The target is an HMA domain-containing protein from Aequorivita, possibly just one domain of it, and the binder is a nanobody of 126 residues. All structures and binding effects described here are predicted by computer rather than measured in a laboratory.

Target sequence: MFELTTLDLNQTTTLNQQVLVFGSNIDTQLKETVVKVLLQDLPGVTDISVDRDNWERILRLECNPEVPSDLVVAKVRSIGFKCYELVG

Starting nanobody: QVQLVESGGGLVQAGGSLRLSCAVSGRTSSINFGGWFRQAPGKEREFVATISWSSGSTLYADSVKGRFTISRDTAKNMVFLQMNSLKIEDTALYYCAVYRVRPLGFGDVDVDPDYWGQGTQVTVSS

This is the structural model for those sequences.
Amino acid sequence: MFELTTLDLNQTTTLNQQVLVFGSNIDTQLKETVVKVLLQDLPGVTDISVDRDNWERILRLECNPEVPSDLVVAKVRSIGFKCYELVG
Amino acid sequence: QVQLVESGGGLVQAGGSLRLSCAVSGRTSSINFGGWFRQAPGKEREFVATISWSSGSTLYADSVKGRFTISRDTAKNMVFLQMNSLKIEDTALYYCAVYRVRPLGFGDVDVDPDYWGQGTQVTVSS
């Protein structure tokens, strides 16, 4: 009963995933690794990828709709990286 | 300065297990991450696993997910790599590294490992 209820609530809260997209300066595998470890600790983040070959070094998150993009920006900047949300 | 000494490598049959250890000494207060990397002959060094020193959060290369587990002991300044279900393609010289995130100003960052160990050889036979 408890475990099924908890699982159902989690599945319900993640049914409507959003995609957040950011420009960055994450241009090496180690930088990507560090940022992924930092961001995976945020509640509601389900997937993190970086396109290091793109000139803007695109950081892409799949996450719950409640995750604010400003929080992601603040977290990435807190360890010294550039990060800005991409509109569109 | 930081010194790293890897141990635990050896010859093992495919499907077997090994546990690598890395003893970290010196000025360890600036470490943000521990990691394992490997280099097969004729190939570039590749990422295997990393662990956050403070939180214990981990990240793995896709090729080792589900088979390898990185851990650390912050009191003893050690990093470990438990390697299970070993494959021939895991044969490599395994390096321990510790690194920090260094802001350089104007949003620029350096994350290169400052210190590497000598490496410990892992050889997986069929």

Residues are numbered sequentially along each chain, not by an antibody scheme. The site is largely helical, with the target's hydrophobic L30, V34, V37 and I79 alongside its polar T33, K36, Q40 and D41. At the start, the binder's CDR1 loop rests F33 on target V34 and V37, CDR2 hydrogen-bonds to target Q40 and D41, and CDR3 stretches from target L30 to the loop residues G80 and F81. Each variant carries one mutation in the binder, made on the best design so far and compared with it.

What comes of changing G to A at position 35, in CDR1? The modelled interface is about as good as before. Neither residue holds a steady contact with the target, so the added methyl group has no evident partner. Binder V111 loses its contact with target V34, and the mutation is not kept.

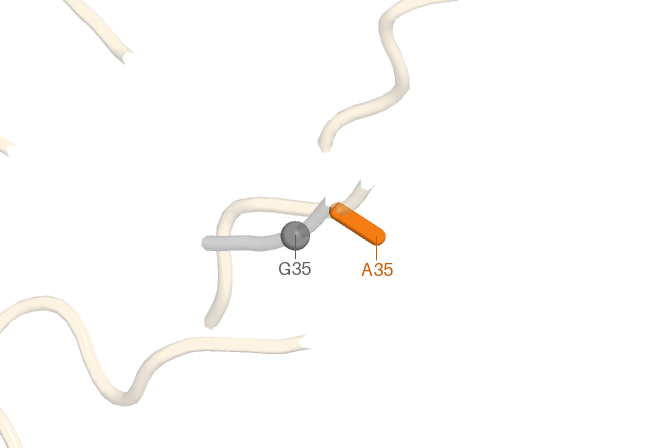
G to A at position 35, with the old side chain gray and the new one orange; target residues, blue in these close-ups, are too distant to appear here. In every panel, a dashed line is a polar contact in that particular model; the discussion ignores those that don't recur across predictions.

How about G to I at position 107, in CDR3? Again the modelled interface holds level. The glycine makes a backbone hydrogen bond to target N25, whereas isoleucine only grazes target R77, G80 and F81. The pose shifts, bringing binder F33 against target I79 but taking binder Y99 off target L30. Gains and losses seem to cancel, and glycine stays.

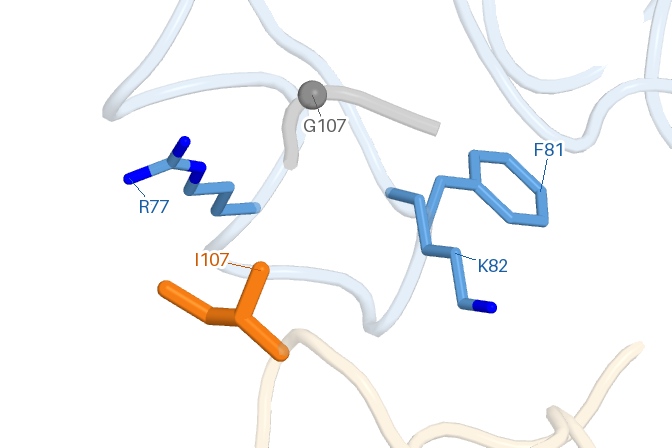
G to I at position 107 with target R77, F81 and K82, the old binder overlaid on the new pose.

What happens with F to L at position 33, in CDR1? The modelled interface deteriorates. Phenylalanine lies against target V34 and V37, while the leucine variant cannot be placed with confidence, leaving no reliable contacts to explain the loss. Hydrophobic character alone does not appear to be enough here. The mutation is dropped.

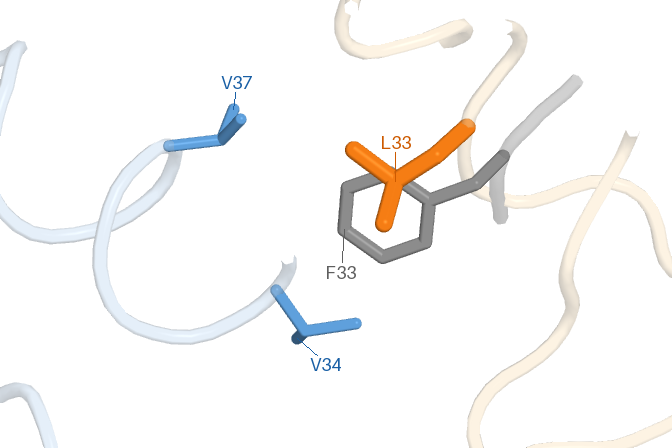
F to L at position 33, with target V34 and V37.

Does T to V at position 50, in CDR2, make a difference? The modelled interface neither improves nor deteriorates. Threonine sits against target T33, and valine, with a methyl in place of the hydroxyl, reaches target V37 too. As the pose shifts, binder Y99 gains a hydrogen bond to the target's I79 backbone, but binder G107 loses its bond to target N25. Threonine is retained.

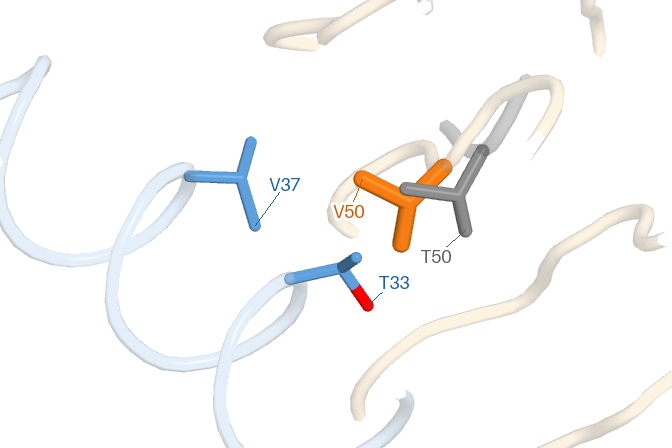
T to V at position 50, with target T33 and V37.

What follows from L to S at position 59, also in CDR2? There is no real change in the modelled interface. Leucine touches target T33 and K36, while the shorter serine keeps only T33, and binder T58 loses its backbone hydrogen bond to target Q40. These contacts seem dispensable in this design, but removing them gains nothing, so leucine remains.

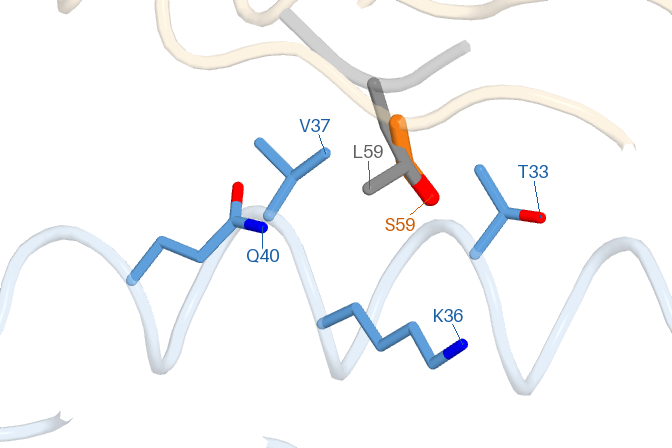
L to S at position 59, with target T33, K36, V37 and Q40.

How does the design respond to F to E at position 106, in CDR3? The modelled interface stays much the same. Glutamate could in principle pair with the positive charge of target K82, but like phenylalanine it only brushes that residue. The position seems too peripheral to matter, and the variant is set aside.

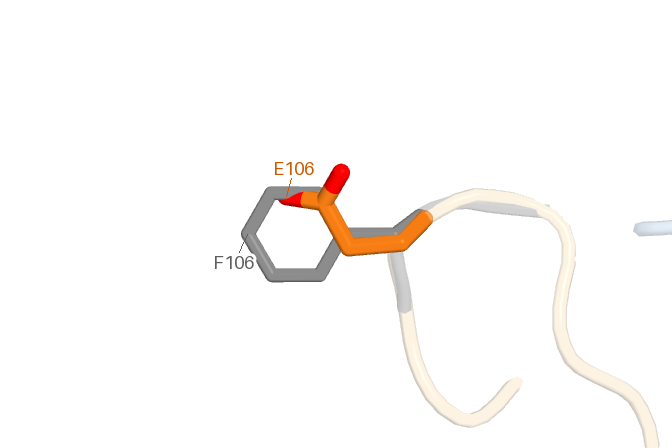
F to E at position 106, with no target residue near enough to draw.

What does F to Q at position 33 do? The modelled interface deteriorates sharply. The ring's contacts with target V34 and V37 give way to an uncertain pose. A polar amide is plausibly a poor partner for valines, which cannot replace its hydrogen bonds to water. The starting design remains the best so far.

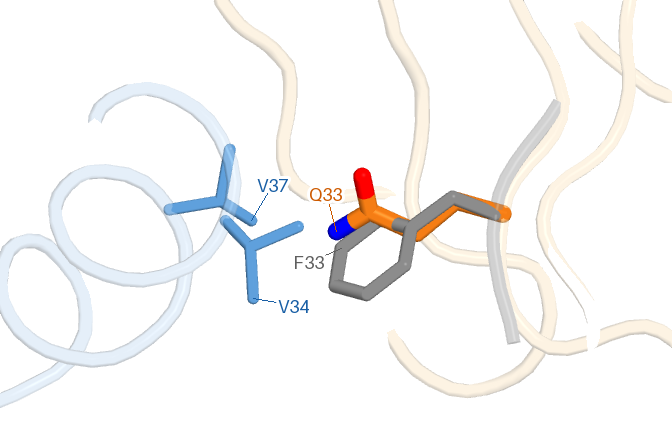
F to Q at position 33 with target V34 and V37, the variant overlaid on the earlier design's pose.

What is the effect of S to N at position 52, in CDR2? It leaves the modelled interface about where it was. Serine skims target V37, and asparagine skims both V37 and D41 without forming a hydrogen bond. One small polar residue appears to serve as well as the other, and the mutation is not adopted.

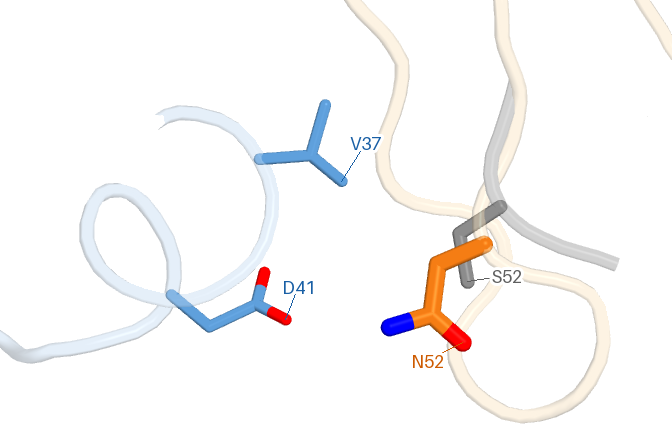
S to N at position 52, with target V37 and D41.

And F to V at position 33? The modelled interface improves. Valine keeps the contact with target V34 but gives up V37, and the pose shifts. Binder Y99 now lies against target F81 and hydrogen-bonds to the I79 backbone, while binder F37 meets target Q29. Several CDR3 contacts are lost, including binder G107's bond to target N25.

A compact hydrophobic side chain may let the nanobody settle more favorably than phenylalanine, leucine or glutamine does. Yet valine at position 50 produces a similar rearrangement without benefit, so the contacts are only a partial explanation. This variant becomes the best design so far.

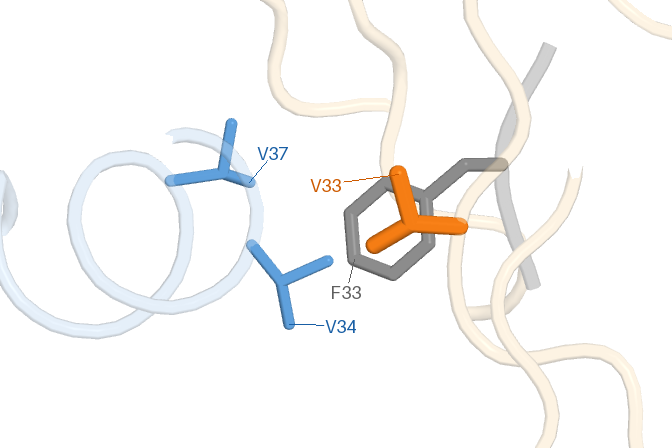
F to V at position 33, with target V34 and V37.

With binder V33 in place, what does S to L at position 52 bring? The modelled interface improves. Where serine hardly reaches target V37, leucine presses against both V34 and V37, probably shielding their nonpolar surface from water. Binder N32 and T50 gain hydrogen bonds to the target's I79 backbone and T33, respectively, though binder S57 loses its bond to target D41. L52 is carried forward with V33.

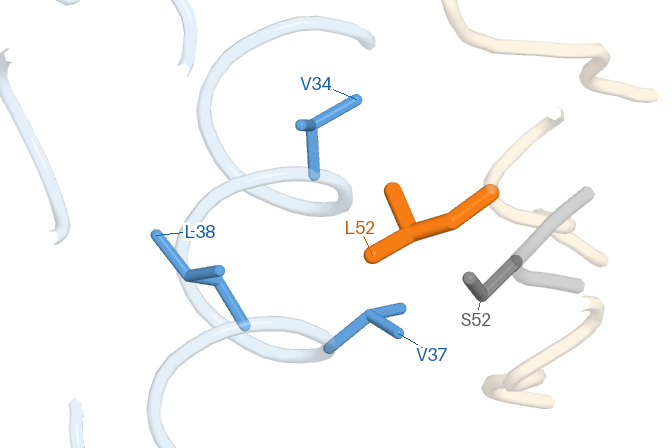
S to L at position 52, with target V34, V37 and L38.

How does T to I at position 58, in CDR2, fare? The modelled interface is essentially unchanged. Threonine's backbone hydrogen bond to target Q40 disappears, and isoleucine makes only glancing contact with target V37 and Q40. As with serine at position 59, losing this bond has no clear cost. Threonine stays.

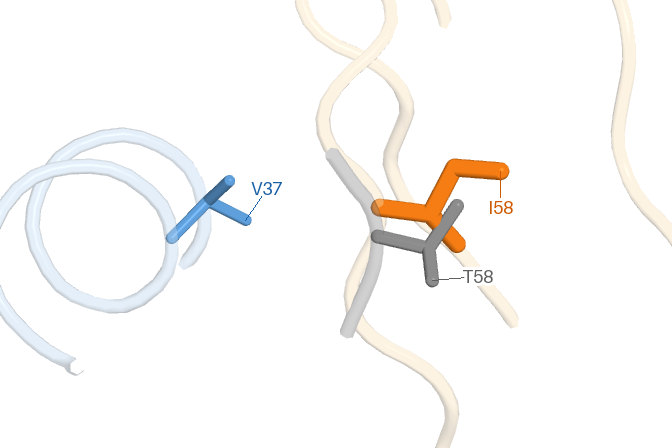
T to I at position 58, with target V37.

What about A to G at position 97, at the base of CDR3? The modelled interface comes out about even. Both residues sit at the edge of contact with target L30, so the missing methyl probably matters little. Binder W116 takes up contact with L30 as binder Y99 lets go, and the variant is passed over.

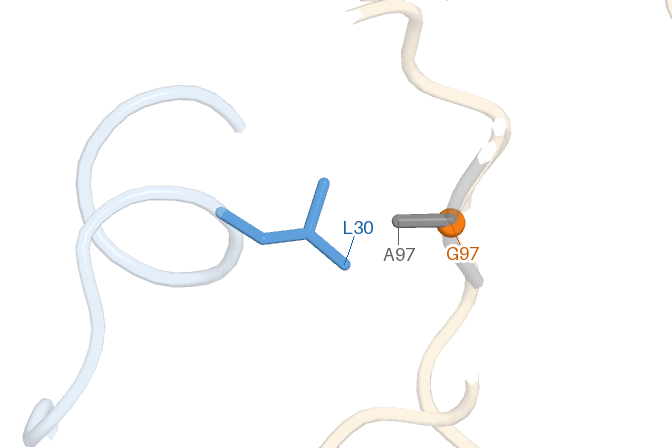
A to G at position 97, with target L30.

Does V to I at position 101, in CDR3, alter anything? The modelled interface shows no clear gain or loss. Valine touches target G80, and the slightly longer isoleucine adds target I79. Either branched hydrophobic residue seems to suit this spot, and valine is kept.

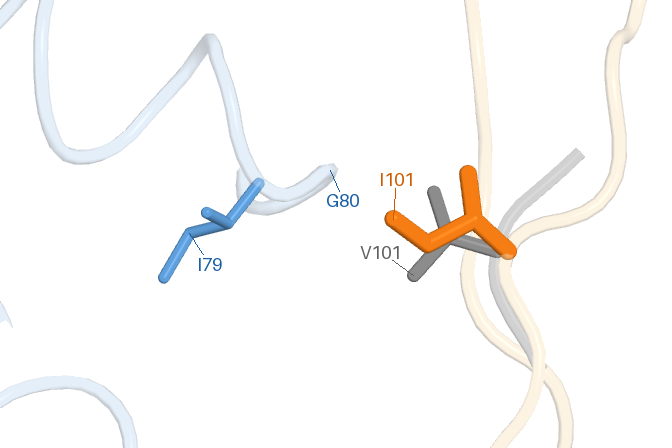
V to I at position 101, with target I79 and G80.

Where does L to M at position 52 lead? The modelled interface holds steady. Leucine covers target V34 and V37, whereas methionine covers V37 and L38. Both have the length and nonpolar character to reach this patch, which likely explains the tie. Leucine stays.

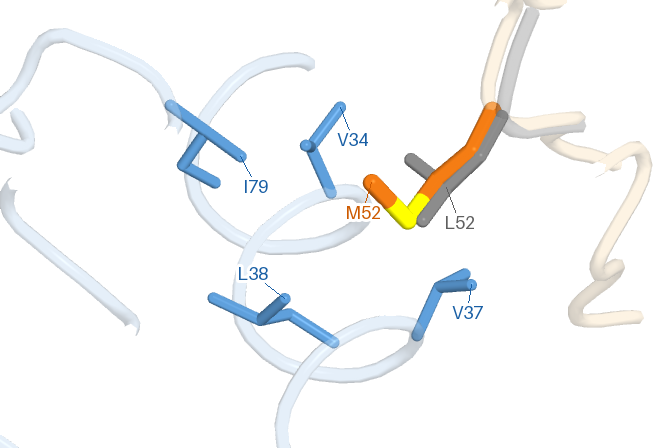
L to M at position 52, with target V34, V37, L38 and I79.

What results from L to P at position 52? The modelled interface deteriorates. Leucine's contacts with target V34 and V37 vanish, proline finds no lasting partner, and the binder takes a different pose. Proline's ring has little reach and constrains the backbone, either of which could be responsible. It is not kept.

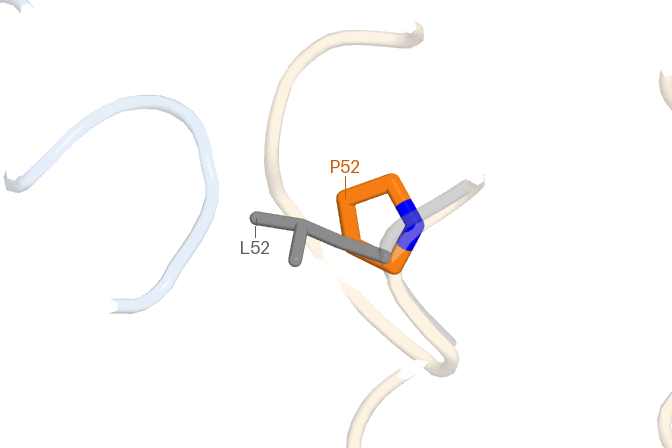
L to P at position 52, the old binder overlaid on the new pose, with no target residue close enough to show.

How does the design take L to T at position 52? The modelled interface deteriorates by a wide margin. Threonine keeps target V37 but loses V34, and the hydrogen bonds from binder N32 and T50 go, although other contacts form around target Q29 and T33. A short, partly polar side chain probably covers the patch poorly, but the contacts do not explain the full size of the drop. Leucine is retained.

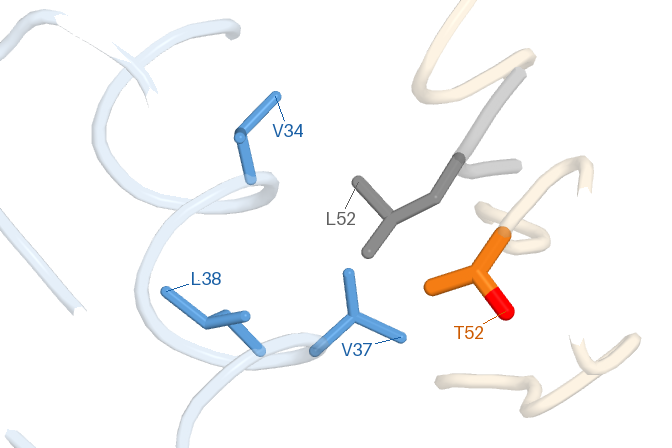
L to T at position 52, with target V34, V37 and L38.

What happens with A to M at position 97? The modelled interface improves. Alanine scarcely reaches target L30, while methionine lies against it, plausibly filling space that alanine and glycine leave open. Binder V33 trades target L30 for V37, binder F47 gains a backbone hydrogen bond to target Q29, and binder L52 reaches target D41. The hydrogen bonds from binder N32 and T50 are lost here too, so they do not seem essential. The mutation is kept.

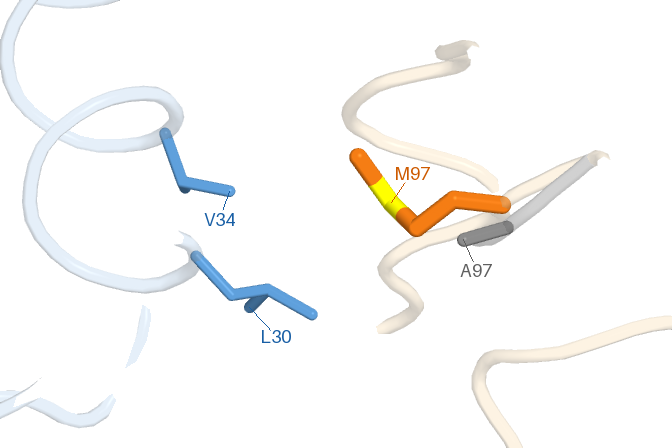
A to M at position 97 with target L30 and V34, the old binder overlaid on the new pose.

The best design overall combines F to V at position 33, S to L at position 52 and A to M at position 97. Its modelled interface is greatly improved over the start and is predicted with confidence.

Final nanobody: QVQLVESGGGLVQAGGSLRLSCAVSGRTSSINVGGWFRQAPGKEREFVATILWSSGSTLYADSVKGRFTISRDTAKNMVFLQMNSLKIEDTALYYCMVYRVRPLGFGDVDVDPDYWGQGTQVTVSS

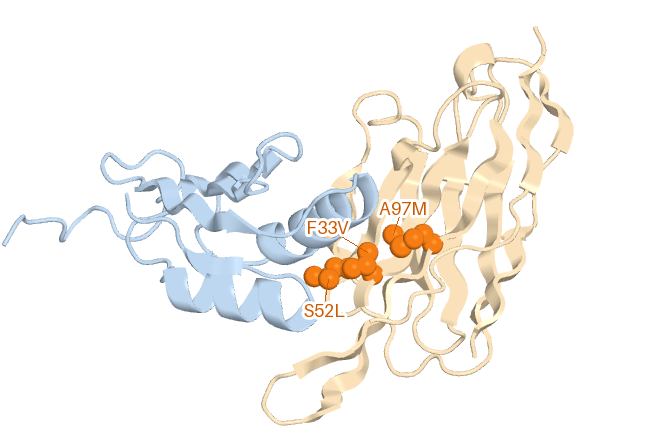
The whole final complex, with the target pale blue, the binder pale orange and the side chains that differ from the start as orange spheres.

So what does this target want from a binder? The predictions favor well-fitted hydrophobic side chains along its helical face: a compact valine at position 33 against target V34 and V37, leucine or methionine at position 52 by target V37 and L38, and a long methionine at position 97 against target L30. In the final model, binder F37, Y115 and W116 also surround L30, and binder Y99 spans target L30, V34, I79 and F81. Binder S55 and S57 hydrogen-bond to target D41, though their individual worth is untested.

The predictions argue against leucine and especially glutamine at position 33, and against proline and especially threonine at position 52. The substitutions tried at positions 35, 50, 58, 59, 101, 106 and 107 make little predicted difference, even when they add a contact or remove a hydrogen bond.